Substitutions in a minibinder against a YdhG-like domain-containing protein from Dactylosporangium

Target sequence: MTGDGEPSGFEELLAEHCASIGALTRHLREVILAARPDLTERVYRGWPGLGFHHPSRGCIAAVYPARDHVSVGFEHGADLPDPHGLLEGTGRRLRYLRFKPDDSAPTHEHLIEYLALATA

Starting binder: RSALERALDRAESLQEAVEIVLSLLGVNPDIDPSEIDDDKVDMAVFRAEQLGDPEAARVLNEAIDRVYRNQ

Predicted starting complex, target first:
């Protein structure tokens, strides 16, 4: 599914959200694919989101649109360094970056940095 | 104190705690208890936070941690 178009189910995922959240979700997807073109995309239905998978390491990151923000989650995020203090989450392992359309942070550069940490 | 907190106080297993949260979140209320694992627990906490109720997420985490310690 990588490279040529949007994965099956992605339009349905975004249809549940307002235009600004849809646009932000597409932007974050494009940032991830540009940084890691080797990952494959999966649209999740039970926990609506877009996962980015490595063939041997599993899910590296996933994009979860919400009502007024978009989160990029790292399944083992509790083990990541957090050099900018931007990781959120209180679960046992999952951490995420929370993006809002009008916020100055996190930036796409932050996303690229945390993606690199997640794959190190 | 909250309705979620009171429901979770009655949970005697990880399955019951996660089922209560999933039911309240409207996500797969007929989930098979044998399919509940650490990843689904993390997703339930994340989903509560995503819906804008961090106190519910905190209470859920404490209930789940209690259940894990008692197993």
């Amino acid at each position: 599914m990588t490279g040529d178009g949007e994965p099956s189910g992605f339009e349905e995922l975004l249809a549940e959200h307002c235009a600004s959240i849809g646009a932000l979700t597409r932007h974050l997807r494009e940032v991830i694919l540009a940084a890691r073109p080797d990952l494959t995309e999966r649209v999740y239905r039970g926990w609506p989101g877009l996962g980015f998978h490595h063939p041997s390491r599993g899910c590296i990151a996933a994009v979860y649109p919400a009502r007024d923000h978009v989160s990029v989650g790292f399944e083992h995020g509790a083990d990541l360094p957090d050099p900018h203090g931007l990781l959120e989450g209180t679960g046992r392992r999952l951490r995420y970056l929370r993006f809002k359309p009008d916020d100055s942070a996190p930036t796409h550069e932050h996303l690229i940095e945390y993606l690199a940490l997640a794959t190190a | 104190r909250s309705a979620l907190e009171r429901a979770l106080d009655r949970a005697e297993s990880l399955q019951e705690a996660v089922e209560i949260v999933l039911s309240l979140l409207g996500v797969n209320p007929d989930i098979d208890p044998s399919e509940i694992d650490d990843d689904k627990v993390d997703m339930a906490v994340f989903r509560a936070e995503q819906l804008g109720d961090p106190e519910a997420a905190r209470v859920l985490n404490e209930a789940i941690d209690r259940v894990y310690r008692n197993q």

All structures and effects on binding described here are computed from predicted models of the interface, and none is measured.

(1) V27M+D42E+V45A+E49M. In the starting binder, loop residue V27 grazes target W47. On helix 3, D42 hydrogen-bonds to the backbone of target R92, R93 and L94, V45 rests on target G91, and E49 hydrogen-bonds to target T90 and Y96. The predicted effect is strongly negative, and no reliable complex emerges. Lengthening D42 may misplace its carboxylate, and methionine cannot reproduce the hydrogen bonds of E49, but neither change is isolated. The starting design remains the incumbent.

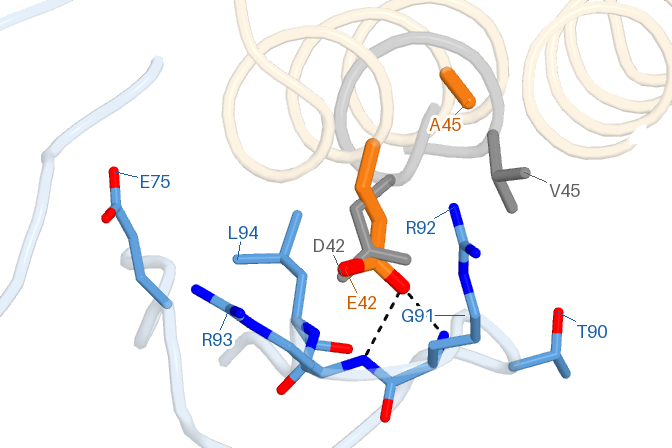
D42E and V45A near target E75 and T90 to L94, with old side chains in gray, new ones in orange and target residues in blue. Throughout, dashed lines are the polar contacts of just the one model drawn; the text goes by what most predictions agree on, which may be fewer bonds.

(2) D38L+K40H. Both sites lie on helix 3, where D38 brushes target R93 and K40 brushes target W47. The mutant ranks about level with the incumbent and is not kept. L38 leans on target R92, while H40 finds no lasting partner, so the pair seems only to exchange peripheral contacts.

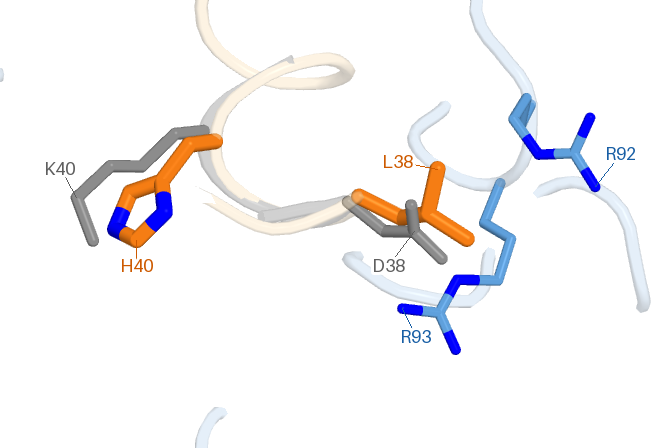
D38L and K40H with target R92 and R93.

(3) M43I+A44M+F46L+N61L. Binder M43 lies against target W47 and Y64, A44 skims W47, and F46 nestles among target Y64, S71, L94 and Y96. On helix 4, N61 hydrogen-bonds to target T90. Predicted binding is essentially unchanged, and the incumbent stays. I43 loses Y64, L46 loses S71 and L61 forms no hydrogen bond. These losses may be offset by M44 packing against W47 and binder Q50 reaching target H69 and S71.

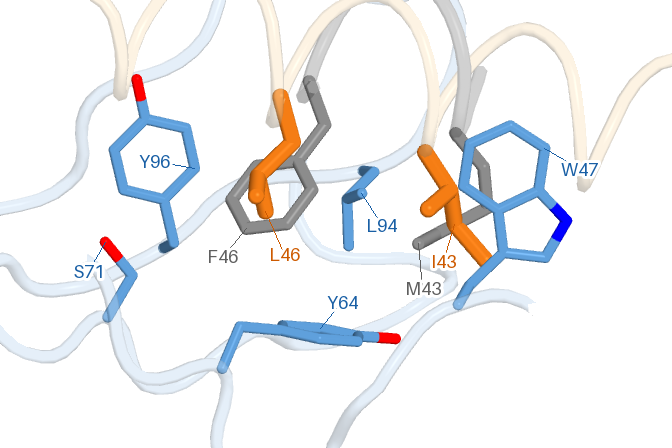
F46L and M43I with target W47, Y64, S71, L94 and Y96.

(4) D38L+R47Q. Binder D38 is at the fringe of target R93, and binder R47, on helix 3, lies against target W47. This mutant is predicted to bind better and becomes the incumbent. L38 meets target R92 and Q47 keeps the tryptophan contact. Binder Q50 leaves target A66 and the Y64 backbone to hydrogen-bond with H69 and S71. Since D38L brought no gain in mutant 2, the shorter, neutral Q47 may be what helps, although it is never tested alone.

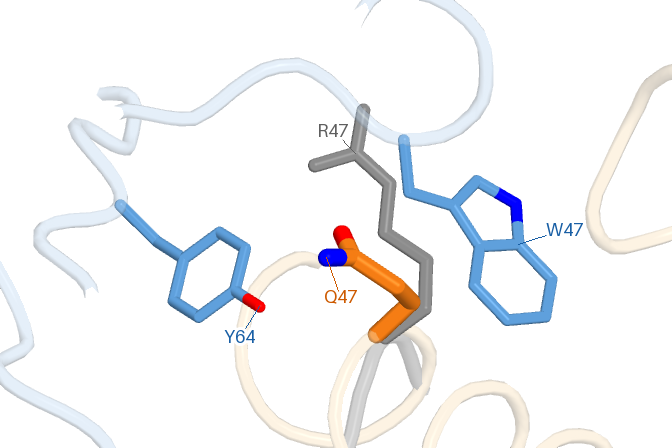
R47Q with target W47 and Y64.

(5) F46L+Q50V. Binder F46 occupies the patch around target Y64 and Y96, and Q50, one helical turn along, hydrogen-bonds to target H69 and S71. The result is a predicted loss, and the pair is dropped. L46 again misses S71, and V50 retains only a backbone hydrogen bond to H69. F46L was tolerated in mutant 3, which points tentatively to removal of the Q50 amide.

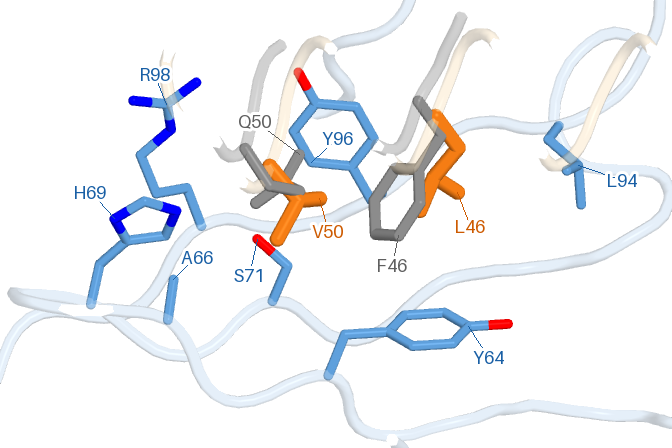
F46L and Q50V with target Y64, A66, H69, S71, L94, Y96 and R98.

(6) L38M+A44I+V45E+I64V. Binder L38 contacts target R92, A44 lightly touches target W47 and V45 covers target G91, while I64 on helix 4 has no regular partner. The mutant scores far below the incumbent, without a dependable binding mode. One possible cause is that glutamate brings a charge against the glycine, where valine offered a compact nonpolar surface.

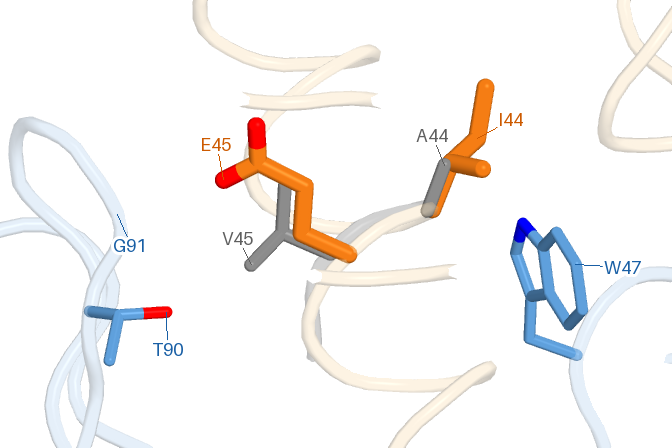
V45E and A44I with target W47, T90 and G91.

(7) L14E+E49S. On helix 2, L14 only grazes target W47. Binder E49 lies along target G89 and T90, hydrogen-bonding to T90 and Y96. A large predicted loss follows, and the model cannot place the binder with confidence. Serine is probably too short to bridge those partners, and a charge at position 14 could also disturb the binder's fold.

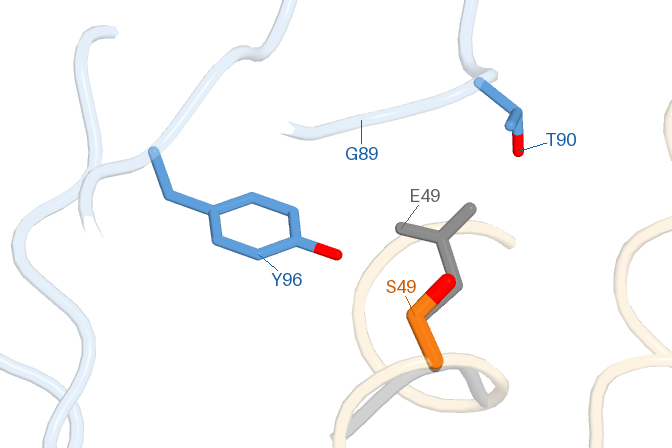
E49S with target G89, T90 and Y96.

(8) L14V+M43I+A44M+F46T. Binder L14 and A44 sit at the edge of target W47, M43 spans target W47 and Y64, and F46 fills the adjacent hydrophobic patch. The mutant ranks far worse and has no well-defined docking. M43I and A44M were tolerated in mutant 3, so suspicion falls on L14V or on the small, polar T46, which would leave much of the patch uncovered.

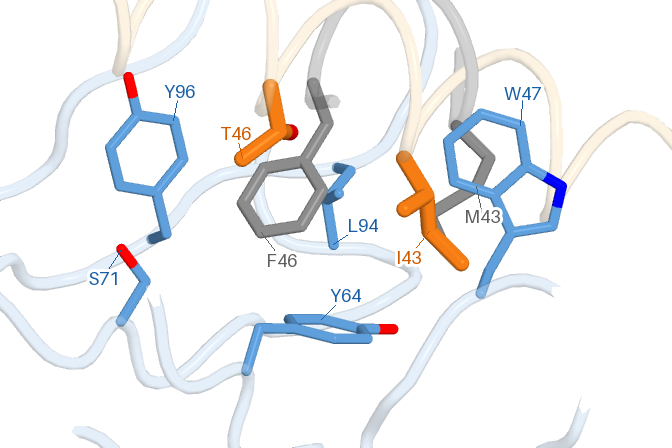
F46T and M43I with target W47, Y64, S71, L94 and Y96.

(9) E49D+A57I+N61Q+I64V. Binder E49 and N61 both hydrogen-bond to target T90, which A57 on helix 4 just reaches. Binder I64 makes no persistent contact. The predicted effect is sharply negative, leaving the complex unresolved. Aspartate keeps the charge of E49 but shortens its reach, suggesting that geometry matters here, though I57 or Q61 could equally crowd T90.

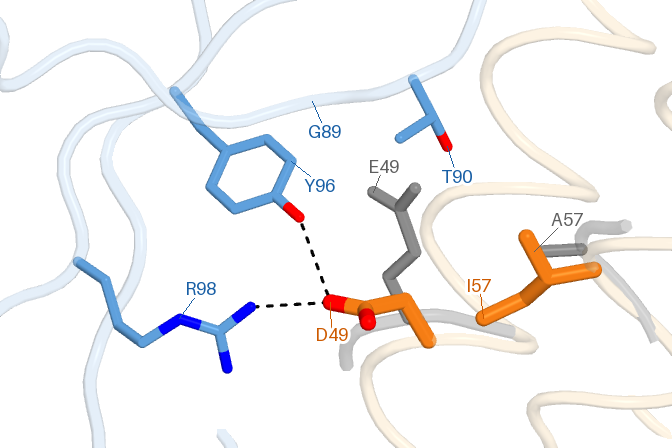
E49D and A57I with target G89, T90, Y96 and R98.

(10) L38Y+F46R. Binder L38 leans on target R92, and F46 packs among target Y64, S71, L94 and Y96. The mutant is predicted to bind far worse, and its position on the target is uncertain. Arginine would carry a charge into a largely nonpolar site, although the bulkier Y38 may contribute.

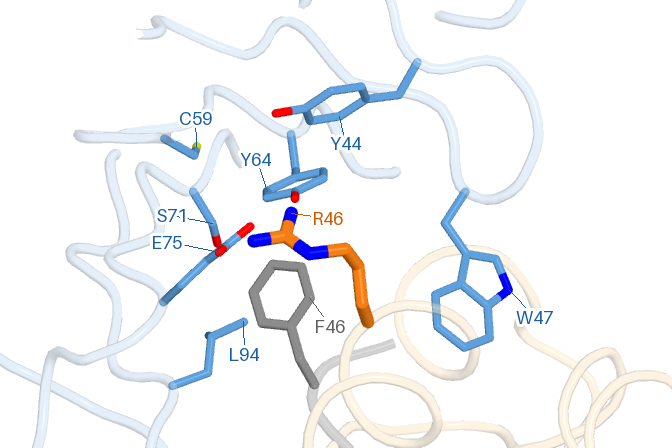
F46R, with the mutant overlaid on the earlier design's pose, near target Y44, W47, C59, Y64, S71, E75 and L94.

(11) L22A+V27I+K40H+A48L. In the incumbent, none of L22 on helix 2, V27 in the following loop, or K40 and A48 on helix 3 holds a consistent target contact. The outcome is a predicted gain, and all four substitutions are carried forward. I27 now packs against target W47 and P48, binder P29 joins it on W47, and A22 brushes the same ring. H40 and L48 stay clear of the target, and binder Y68 loses target R92. Fuller nonpolar cover of the tryptophan plausibly explains the gain, but no single substitution can be credited.

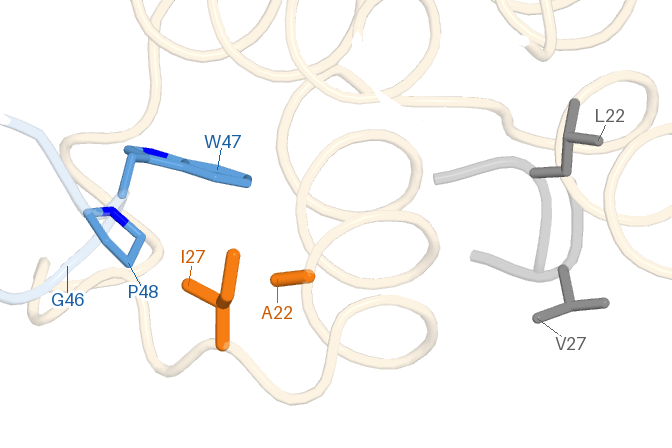
V27I and L22A, with the old binder overlaid on the new pose, near target G46, W47 and P48.

(12) F46G+D65E. Binder F46 sits in its patch by target Y64 and Y96, and D65 on helix 4 forms a salt bridge with target R92. This pair scores far below the incumbent and yields no trustworthy complex. Glutamate preserves the charge at position 65, so glycine is the likelier cause, since it would empty the patch and can destabilize a helix.

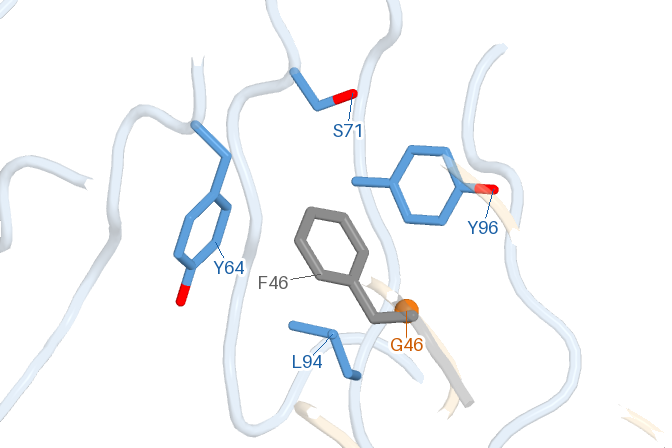
F46G with target Y64, S71, L94 and Y96.

(13) F46E+D65S. The same binder residues change, F46 from its aromatic surroundings and D65 from its pairing with target R92. The predicted loss is severe, again with no settled docking. Burying a carboxylate beside target L94 would be costly, and serine cannot form the salt bridge.

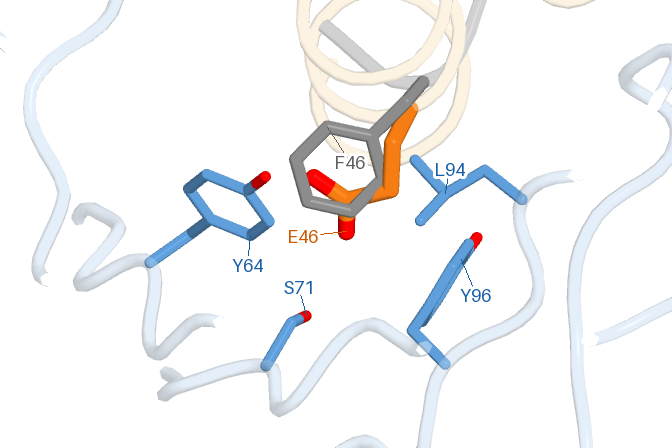
F46E with target Y64, S71, L94 and Y96.

(14) E19M+V67I. Neither E19 on helix 2 nor V67 on helix 4 regularly touches the target. The mutant ranks better and replaces the incumbent. The new side chains also stay off the target, so contacts do not explain the gain. Improved packing within the binder is one possibility.

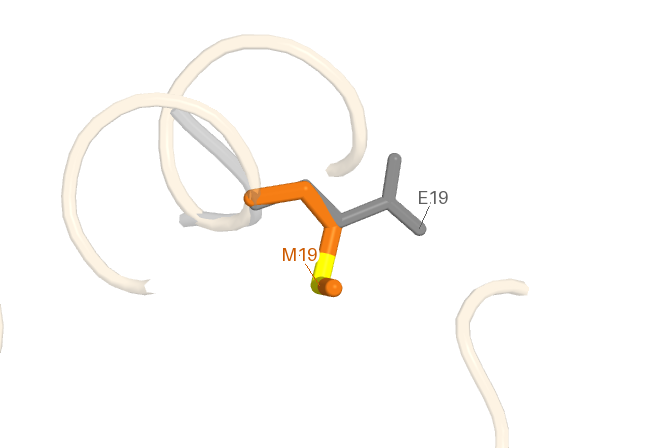
E19M, with no target residue close enough to draw.

(15) L24M+D53M+I64V+Y68E. These sites, on helix 2, the loop after helix 3, and helix 4, all lack stable target contacts. The predicted effect is positive, and the mutant becomes the incumbent. No new contact accounts for it. The presence of I64V suggests that this substitution was not the main problem in mutants 6 and 9.

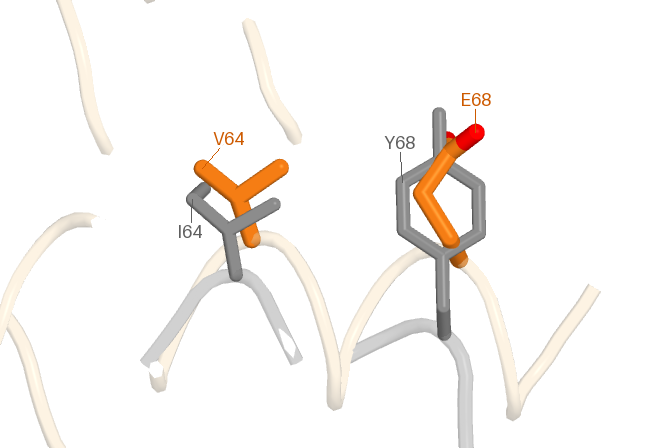
I64V and Y68E, with no target residue close enough to draw.

(16) A3E+S34E. Binder A3 on helix 1 and S34 in a loop lie off the interface. The mutant scores about the same as the incumbent and is not retained. Neither glutamate engages the target, consistent with the neutral result.

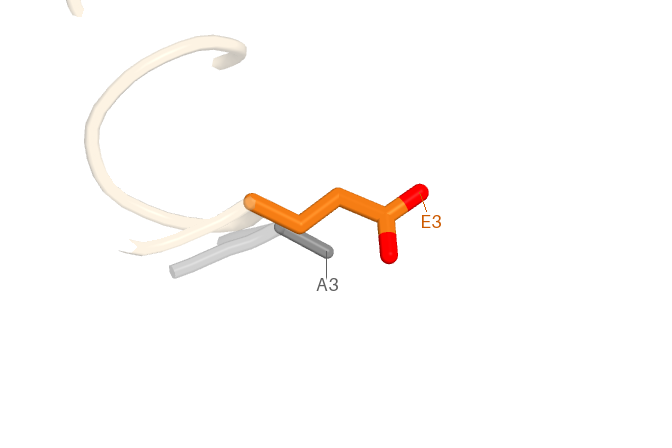
A3E, with no target residue close enough to draw.

(17) S23R+S34E. Binder S23 on helix 2, like S34, has no steady partner on the target. The ranking shows no appreciable change, and the incumbent stands. Both new charges remain outside the interface, where they probably matter little.

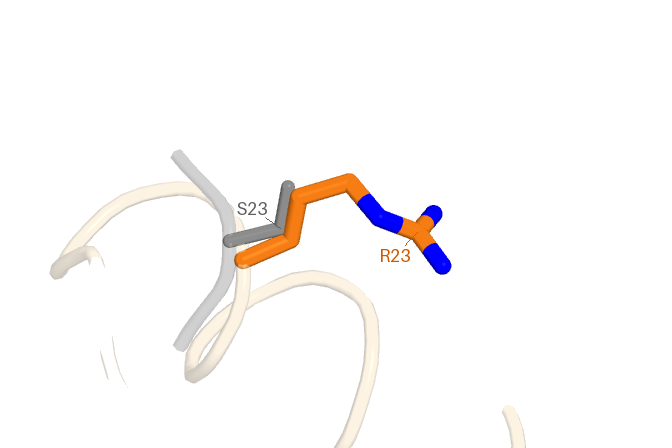
S23R, with no target residue close enough to draw.

Mutant 15 is the best design overall. It combines the substitutions of mutants 4, 11, 14 and 15, has a confidently modelled interface, and is predicted to bind far better than the starting design.

Final binder: RSALERALDRAESLQEAVMIVASMLGINPDIDPSEIDLDHVDMAVFQLEQLGMPEAARVLNEAVDRIERNQ

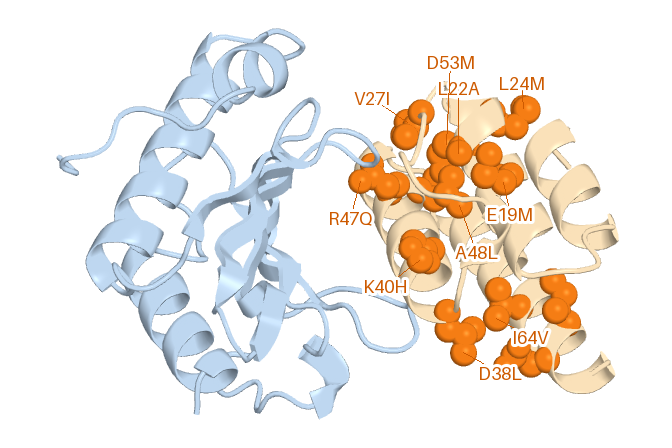
The final complex, with the target in pale blue, the binder in pale orange and side chains that differ from the start as orange spheres.

The predictions favor an interface carried by helix 3, with the caveat that every mutant combines several substitutions. Binder position 46 needs a sizeable hydrophobic side chain against target Y64, L94 and Y96. Phenylalanine serves and leucine can be tolerated, whereas every mutant with glycine, threonine or a charge there ranks far worse.

Along the target's G89 to L94 loop, the models favor D42 for backbone hydrogen bonds, V45 over G91, and the full length of E49 to reach T90 and Y96. All mutants altering these three positions suffer large predicted losses. Binder N61 adds hydrogen bonds to T90 but appears less essential, and L38 rests on R92. At position 50, glutamine is favored over valine, probably for its bonds to target H69 and S71. Target W47 is best covered by uncharged side chains, here binder I27, P29, M43 and Q47. Charged residues are tolerated away from the interface, but are best kept out of positions 45 and 46.